# Nanobody mutants against ribosomal RNA large subunit methyltransferase E

The target was ribosomal RNA large subunit methyltransferase E from Pseudomonadota, and the binder was a nanobody. Residues are numbered sequentially along each chain as shown.

Target sequence: MTTATAKPKKKKIQKHNTKFENKKLSTSSRRYLERQAGDVWSEKARKEGYRSRAAYKIAFIDDKHNLIRAGRKVVDLGAAPGGWSQYAARKLGSKAGIIALDKLEMETVNNVTFIQGDFNDEAVFEHLLTLCPDGVDVVLSDLAPETSGVANLDHLRSIQLCEMALDFALRTLRPGGDFVCKIFMGGEEKKFMESLRQHFEKSKFEKPEASRAESKEVFIVATGFKG

Starting binder, the first template: EVKLVESGGGLVQPGGSLRLSCAASGSIFLTYTMGWYRQTPGKQRDLVADITFIGITNYGDSVKGRFTISRDNTKNTVYLQMNSLKPEDTAVYYCYGKRYRSNAYWGQGTQVTVSS

Co-folded model of the target and the binder:
Amino acid sequence: MTTATAKPKKKKIQKHNTKFENKKLSTSSRRYLERQAGDVWSEKARKEGYRSRAAYKIAFIDDKHNLIRAGRKVVDLGAAPGGWSQYAARKLGSKAGIIALDKLEMETVNNVTFIQGDFNDEAVFEHLLTLCPDGVDVVLSDLAPETSGVANLDHLRSIQLCEMALDFALRTLRPGGDFVCKIFMGGEEKKFMESLRQHFEKSKFEKPEASRAESKEVFIVATGFKG
Amino acid sequence: EVKLVESGGGLVQPGGSLRLSCAASGSIFLTYTMGWYRQTPGKQRDLVADITFIGITNYGDSVKGRFTISRDNTKNTVYLQMNSLKPEDTAVYYCYGKRYRSNAYWGQGTQVTVSS
Repeated sequence: MTTATAKPKKKKIQKHNTKFENKKLSTSSRRYLERQAGDVWSEKARKEGYRSRAAYKIAFIDDKHNLIRAGRKVVDLGAAPGGWSQYAARKLGSKAGIIALDKLEMETVNNVTFIQGDFNDEAVFEHLLTLCPDGVDVVLSDLAPETSGVANLDHLRSIQLCEMALDFALRTLRPGGDFVCKIFMGGEEKKFMESLRQHFEKSKFEKPEASRAESKEVFIVATGFKG
Repeated sequence: EVKLVESGGGLVQPGGSLRLSCAASGSIFLTYTMGWYRQTPGKQRDLVADITFIGITNYGDSVKGRFTISRDNTKNTVYLQMNSLKPEDTAVYYCYGKRYRSNAYWGQGTQVTVSS
């Protein structure tokens, strides 16, 4: 467990990461994963004060699509530990209209309103809606299923989570708004993309450089909500 | 509270066709997997077919190739086209709706009878 490097001083990021809580892998597999914990993107995150390498995933997407910009309100679904929210808050500053949600707790991010709750809970969903009475401009989802170990099942579950995030986006996006969701590749992701074109002017797949190459993770970026 | 209203059941000859409809209303959520189970007297409900919000379908083995599920999201309605009907398709057909990791919602059922 490396601690070492400059963490942002603005807020204390609690907790050392990590005990390695993966289920029993072979001893050699677990040792390999422990060595990979110091990868380039995780190290960059530590040096720049981000809580996770995920910040560079949304940064990559935002550099291409200019989703997070002055005057825009942002919802961050699946926000913990906060990398995407940190990125958005740094870009938007004190005028940020950022609401973050996760069932996991998350240390405070300046200028971000955090709701702890399960997105599939009706009361939580309704509460989140009350925080967006005039709509929002960007809905971001980094929601992922708990790993089952069965790739096709994880793929289909990731699509269901994208549908839940889309549910929220369809109710809250202003015309011209944008939607981003994580999906695990597995064959049905193109059908989800086709569904998005009924509601958005454009949709594209993105594979950020900060995503591991062997990961089936990609992101769908849908822009230009038709209203 | 989700309300599911089935229609389209009835009596039909073997080899015939029926089309079931199920309309959903009253939910805060827009996205559901929807479909049908069926039940004969004295037996448990069996999956007939369901379809996700984006159109991914799943069929019970006994109906593959004969039944087709589809949906119209603008009406929150799913359709089950039932072709080449057999006497063993006779059952009460219950509309069903569910989101990931949630409890299922059920309609009141519609009778389908396939008989000479």

Every structure and every outcome below is a structure prediction model's opinion of the interface; none was measured in a laboratory.

1. The first mutant carried Phe53Val + Tyr100Ser. In the template, Phe53, in CDR2, formed a backbone hydrogen bond to the target's Glu163 and packed against its Leu170. Tyr100, in CDR3, formed a backbone hydrogen bond to Asn120 and lay over Arg157, Gln160, Leu161 and Met164. It was through Phe53Val + Tyr100Ser that the binder was modified, and its predicted affinity for the target fell a long way. The template was retained. No reliable placement was predicted for either new residue, so there were no new contacts to read. Both mutations replaced an aromatic ring with a much smaller side chain, and lost contact surface was the likely problem, although the pair did not show which loss mattered more.

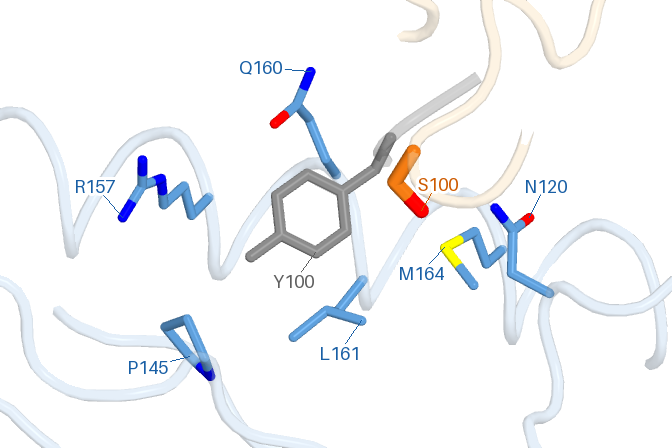
Close-up of Tyr100Ser laid onto the earlier design's pose, with the old side chain in gray, the new one in orange and target residues including Asn120, Arg157, Leu161 and Met164 in blue. In every panel, a dashed line is a polar contact in that particular model; a bond that most other predictions lack is treated as absent in the text.

2. The second mutant carried Phe53Ile alone. The template residue was the same CDR2 phenylalanine, bonded through its backbone to Glu163 and resting on Leu170. Phe53Ile was predicted, relative to the template, to be strongly detrimental to binding the target. The template stayed in place. The model gave no trustworthy position for Ile53. Isoleucine is also hydrophobic, so greasiness alone was probably not enough here; the larger, flat aromatic ring seemed to be needed.

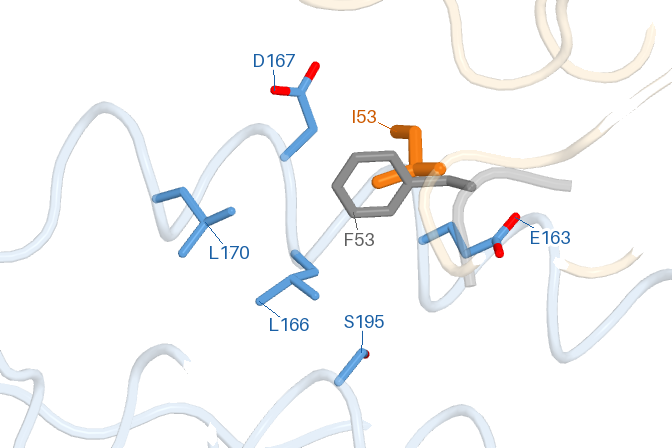
Close-up of Phe53Ile with target residues Glu163, Asp167 and Leu170 among those drawn.

3. The third mutant carried Phe29Tyr + Arg101Met. Phe29, in CDR1, packed against the target's Asn120, Glu122 and Phe125. Arg101, in CDR3, sat near Lys103, a residue of the same charge. In the Phe29Tyr + Arg101Met variant, the binder's predicted hold on the target was far weaker. The template was not replaced. Neither new side chain was placed with confidence. Removing a positive charge from beside Lys103 might have been expected to help, so the template's contacts did not explain the result, and the two mutations could not be separated.

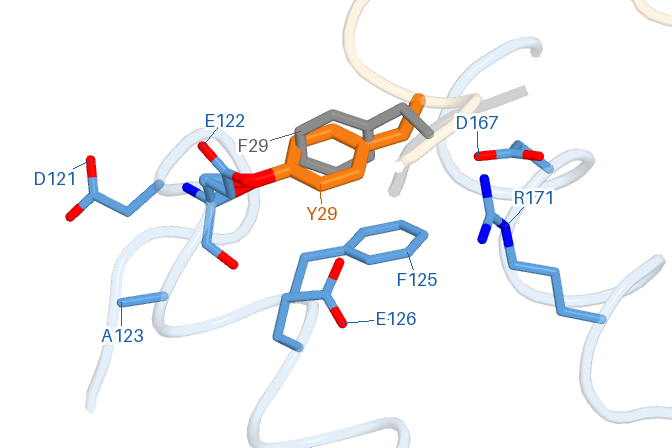
Close-up of Phe29Tyr with target residues Glu122, Phe125 and Glu126 among those drawn.

4. The fourth mutant carried Ile28Tyr + Leu30Phe, both in CDR1. Ile28 packed against the target's Glu122, Phe125 and Glu126 and formed a backbone hydrogen bond to Arg171. Leu30 formed a backbone hydrogen bond to Asp167 and touched Asp167 and Arg171. The complex between the target and the Ile28Tyr + Leu30Phe variant was predicted to bind much less tightly than the template. The template carried on unchanged. The predicted pose was too uncertain to show what either ring touched. Both replacements were bulkier than the originals, and crowding along this loop was a plausible cause, with the blame undivided between them.

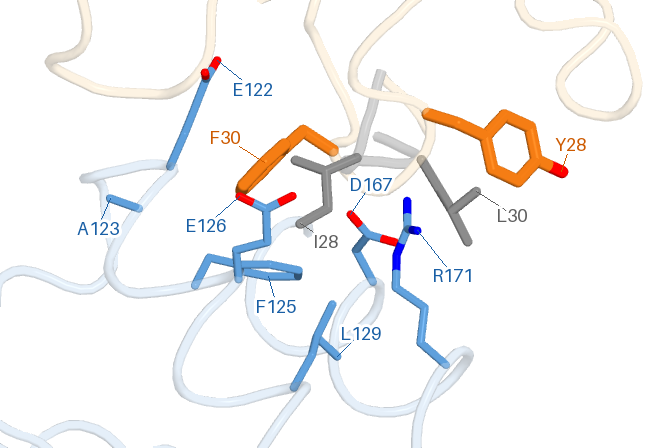
Close-up of Ile28Tyr and Leu30Phe with target residues Glu122, Phe125, Glu126, Asp167 and Arg171 among those drawn.

5. The fifth mutant carried Ser27Arg + Ser102Asp. Ser27, in CDR1, had no lasting contact with the target, and Ser102, in CDR3, made only a slight one with Asn120. The reading of Ser27Arg + Ser102Asp was a probable, large loss in predicted affinity. The template was kept. No dependable pose emerged for either charged residue. The original serines contributed so little contact that their loss could not account for the size of the drop, and the cause remained open.

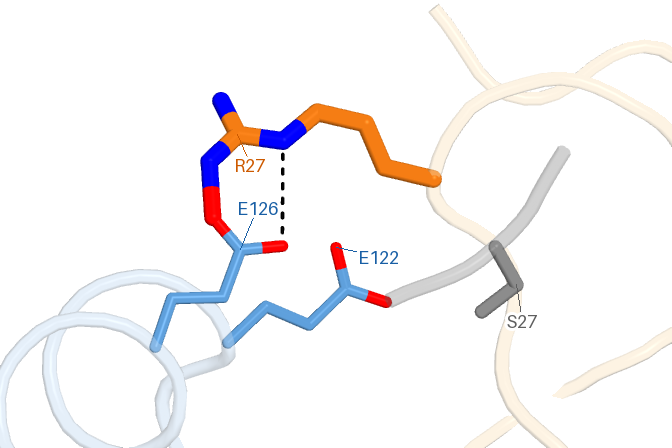
Close-up of Ser27Arg with target residues Glu122 and Glu126.

6. The sixth mutant carried Ile54Ser + Tyr100Lys. Ile54, in CDR2, formed a backbone hydrogen bond to the target's Glu163 and packed against Glu163, Phe192 and Ser195. Tyr100 was the CDR3 residue bonded through its backbone to Asn120 and lying over Arg157, Gln160, Leu161 and Met164. Predicted affinity after Ile54Ser + Tyr100Lys stood far below that of the template, which was therefore retained. The model could not settle either residue at the interface. Serine offers little hydrophobic surface to Phe192, and lysine brings a positive charge close to Arg157; either change, or both, may have contributed.

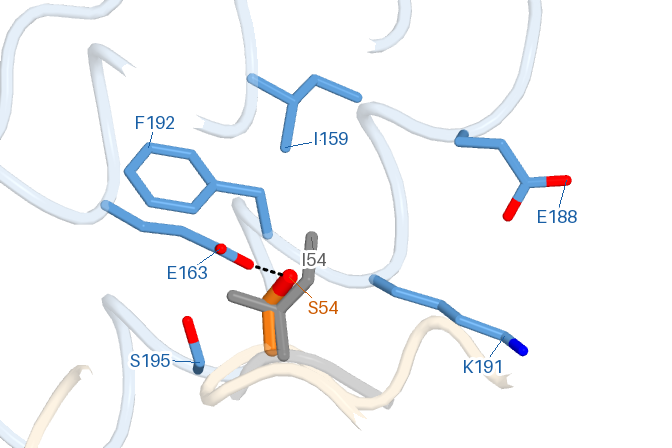
Close-up of Ile54Ser with target residues Glu163, Phe192 and Ser195 among those drawn.

7. The seventh mutant carried Thr52Phe. Thr52, in CDR2, made only slight contact with the target's Glu163. It was through Thr52Phe that the binder was modified, and its predicted affinity for the target rose clearly. This mutant became the new template. Phe52 packed against Leu156, Ile159, Gln160 and Glu163. Elsewhere, the side chain of Arg99 gained a hydrogen bond to the backbone of Asn120 but lost its salt bridge with Asp167, and Tyr100 now reached Pro145. The likely reason for the gain was the large hydrophobic ring covering Leu156 and Ile159, which the small threonine had left largely untouched.

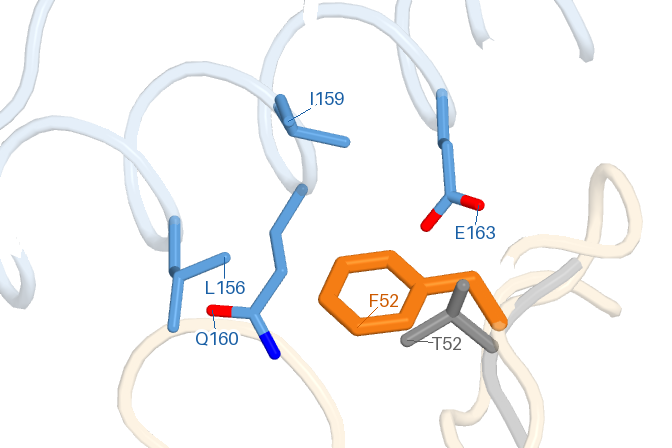
Close-up of Thr52Phe with target residues Leu156, Ile159, Gln160 and Glu163.

8. The eighth mutant carried Phe53Lys + Ile54Leu on the Phe52 template. Both original residues formed backbone hydrogen bonds to the target's Glu163 and packed against it, and Ile54 also touched Phe192 and Ser195. Phe53Lys + Ile54Leu was predicted, relative to the template, to be strongly detrimental to binding the target. The Phe52 template remained. Lys53 formed a salt bridge with Asp167, and Leu54 kept its backbone bond and its contact with Phe192 but lost Ser195. Tyr32 gained contacts with Glu163, Met164 and Asp167, while Ile28 lost its contacts with Glu122 and Glu126 and its backbone bond to Arg171. The new salt bridge probably did not repay the loss of the Phe53 ring and the loosened CDR1 contacts.

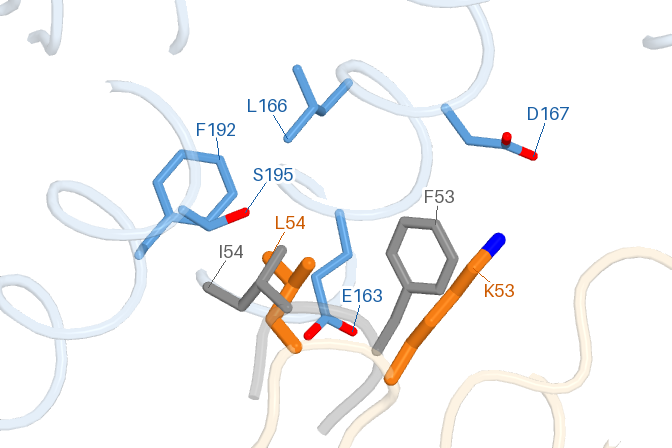
Close-up of Phe53Lys and Ile54Leu with target residues Glu163, Asp167, Phe192 and Ser195 among those drawn.

9. The ninth mutant carried Leu30Ile + Ile56Lys. Leu30, in CDR1, now made only light contact with the target's Asp167 and Arg171. Ile56, in CDR2, packed against Ile159, Glu188 and Lys191. In the Leu30Ile + Ile56Lys variant, the binder's predicted hold on the target was far weaker. The template did not change. Neither residue had a credible predicted position. Leucine to isoleucine is a mild change, whereas Ile56Lys placed a charge where a hydrophobic side chain had met Ile159, so the lysine was the likelier culprit, though this pair could not prove it.

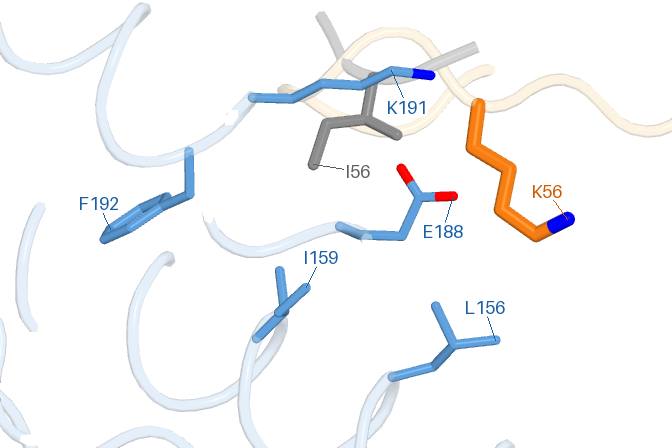
Close-up of Ile56Lys with target residues Ile159, Glu188 and Lys191 among those drawn.

10. The tenth mutant carried Ile56Lys alone, again replacing the CDR2 isoleucine that packed against Ile159, Glu188 and Lys191. The complex between the target and the Ile56Lys variant was predicted to bind much less tightly than the template. The template was kept. As before, the lysine had no confidently predicted pose. This mutation was thus enough by itself for a large predicted loss. Glu188 might have welcomed a positive charge, but the lost hydrophobic contact and the nearby Lys191 probably outweighed it.

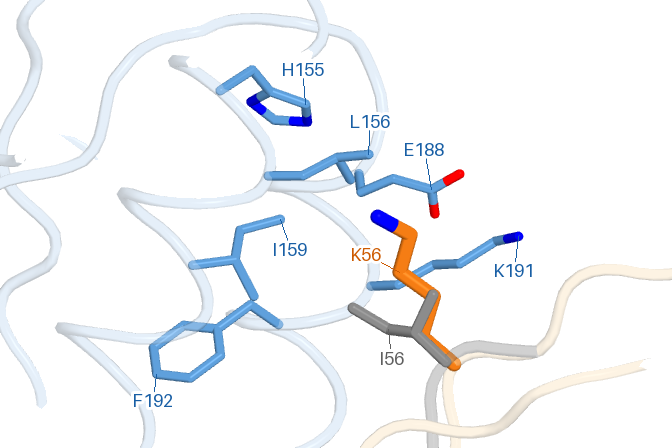
Close-up of Ile56Lys laid onto the earlier design's pose, with target residues Ile159, Glu188 and Lys191 among those drawn.

11. The eleventh mutant carried Ile28Thr + Leu30Ile, both in CDR1. Ile28 packed against the target's Glu122 and Glu126 and formed a backbone hydrogen bond to Arg171, while Leu30 lightly touched Asp167 and Arg171. The reading of Ile28Thr + Leu30Ile was a probable, clear gain in predicted affinity, and the double mutant became the template. Thr28 formed backbone hydrogen bonds to Glu122 and Arg171, added side-chain hydrogen bonds to Glu122 and Glu126, and packed against Phe125 as well as the two glutamates. Ile30 packed against Asp167. A small polar side chain probably suited the acidic surface better than a purely hydrophobic one, but the mutations were not tested apart.

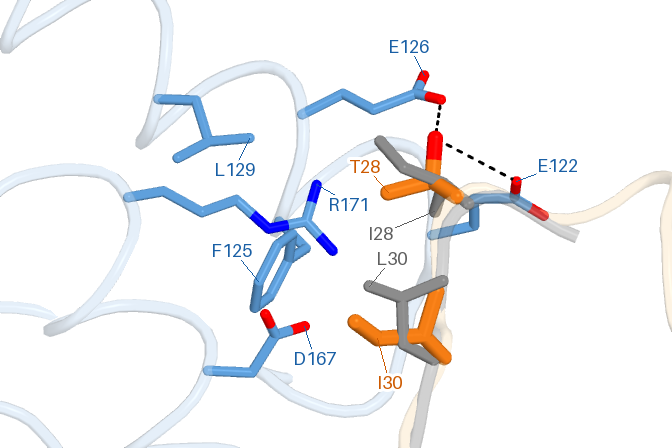
Close-up of Ile28Thr and Leu30Ile with target residues Glu122, Phe125, Glu126, Asp167 and Arg171 among those drawn.

12. The twelfth mutant carried Phe52Lys + Tyr100Phe. Phe52 packed against the target's Leu156, Ile159, Gln160 and Glu163. Tyr100 formed its backbone hydrogen bond to Asn120 and lay against Pro145, Arg157, Gln160 and Leu161. Predicted affinity after Phe52Lys + Tyr100Phe stood far below that of the template, which was retained. The prediction was too unsure to assign contacts to either residue. Lysine would have given up the aromatic cover over Leu156 and Ile159, a likely cost, but the pair left the share of each mutation unresolved.

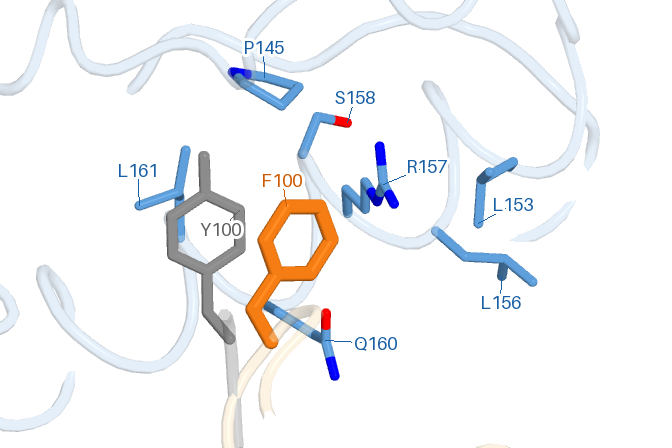
Close-up of Tyr100Phe laid onto the earlier design's pose, with target residues Pro145, Arg157, Gln160 and Leu161 among those drawn.

13. The thirteenth mutant carried Tyr100Phe alone, altering the same CDR3 tyrosine beside Asn120, Pro145, Arg157, Gln160 and Leu161. It was through Tyr100Phe that the binder was modified, and its predicted affinity for the target fell a long way. The template stood. Phe100 kept the backbone hydrogen bond to Asn120 and the packing on Arg157, Gln160 and Leu161, exchanging Pro145 for Met164; Phe29 lost its contact with Asp121. These modest shifts did not explain so large a drop. The missing hydroxyl was the only chemical difference, so it probably mattered, by a route the contacts did not reveal.

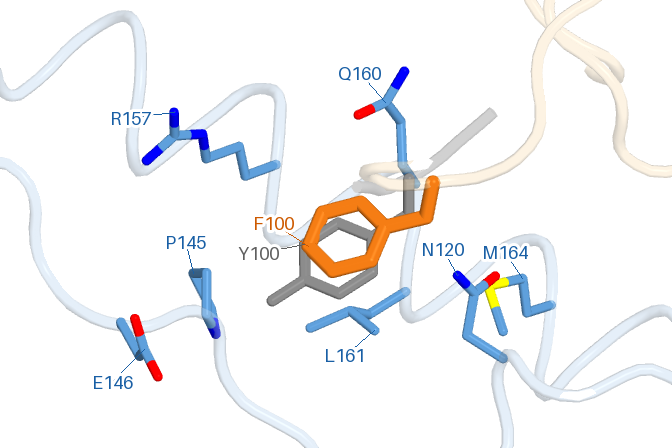
Close-up of Tyr100Phe with target residues Asn120, Pro145, Arg157, Gln160, Leu161 and Met164 among those drawn.

14. The fourteenth mutant carried Thr33Asp + Ile54Arg. Thr33, in CDR1, only brushed the target's Gln160, whereas Ile54, in CDR2, formed its backbone hydrogen bond to Glu163 and packed against Glu163, Phe192 and Ser195. Thr33Asp + Ile54Arg was predicted, relative to the template, to be strongly detrimental to binding the target. The template was unchanged. Neither charged side chain could be located reliably. Replacing the hydrophobic Ile54 beside Phe192 with a long charged residue was a likely contributor, but Thr33Asp could not be excluded.

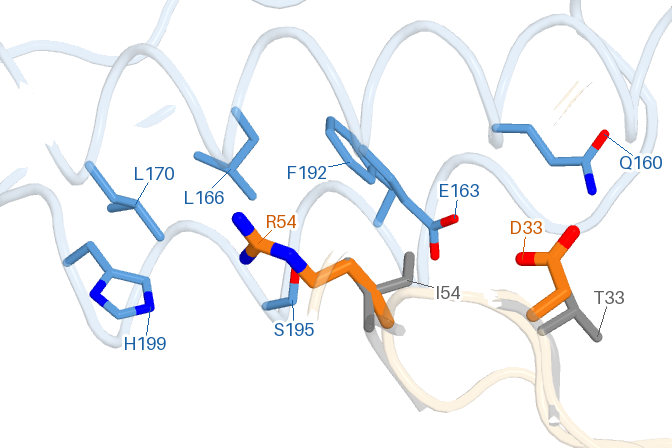
Close-up of Thr33Asp and Ile54Arg laid onto the earlier design's pose, with target residues Gln160, Glu163, Phe192 and Ser195 among those drawn.

15. The fifteenth mutant carried Ile56Trp, replacing the CDR2 isoleucine that packed against the target's Ile159, Glu188 and Lys191. In the Ile56Trp variant, the binder's predicted hold on the target was far weaker. The template was again retained. Trp56 had no well-defined predicted pose. Tryptophan is hydrophobic but much larger than isoleucine, so the site probably lacked room for it.

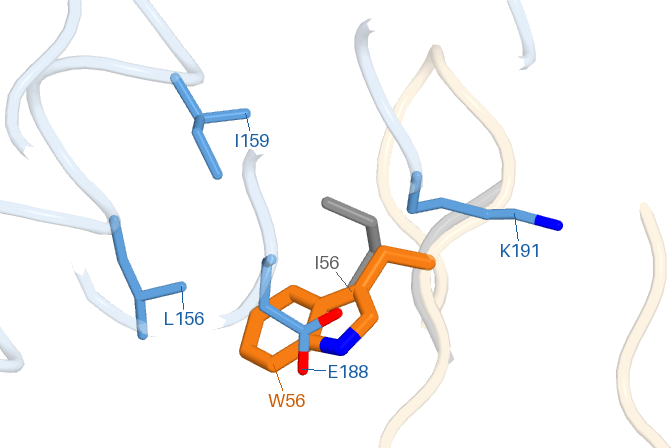
Close-up of Ile56Trp laid onto the earlier design's pose, with target residues Leu156, Ile159, Glu188 and Lys191.

The best design overall was the template from the eleventh mutant, which carried Ile28Thr + Leu30Ile + Thr52Phe relative to the start and was predicted to bind clearly better than it.

Final binder: EVKLVESGGGLVQPGGSLRLSCAASGSTFITYTMGWYRQTPGKQRDLVADIFFIGITNYGDSVKGRFTISRDNTKNTVYLQMNSLKPEDTAVYYCYGKRYRSNAYWGQGTQVTVSS

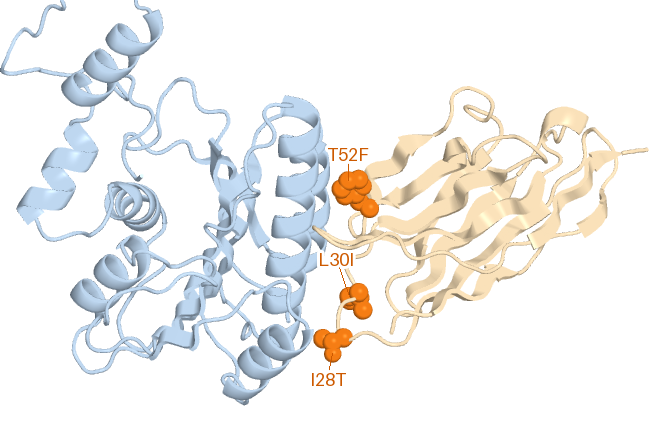
The whole final complex, with the target in pale blue, the binder in pale orange and the side chains that differ from the start, Thr28, Ile30 and Phe52, as orange spheres.

**What this target wants from a binder**

The predictions favor a largely hydrophobic CDR2. Position 52 calls for a broad aromatic side chain over the target's Leu156 and Ile159: phenylalanine improved on threonine, while lysine failed only in company with Tyr100Phe, itself harmful. Position 53 favors phenylalanine; isoleucine failed alone, and valine and lysine failed in pairs. Position 56 favors a mid-sized hydrophobic residue such as isoleucine, since both lysine and tryptophan failed alone. Isoleucine at position 54 is best kept, although serine, leucine and arginine were tried there only alongside other mutations.

In CDR3, Tyr100 should remain tyrosine, as even phenylalanine was predicted to cost much affinity. Arg99 hydrogen-bonds to Asn120 and was never varied, so its importance is only inferred.

In CDR1, the predictions favor a small polar residue at position 28, facing Glu122 and Glu126, together with isoleucine at position 30; their separate contributions are unknown. Large aromatic rings at both positions are best avoided as a pair. Phe29Tyr + Arg101Met and Ser27Arg + Ser102Asp also did badly, which advises caution at those positions without showing which change was at fault.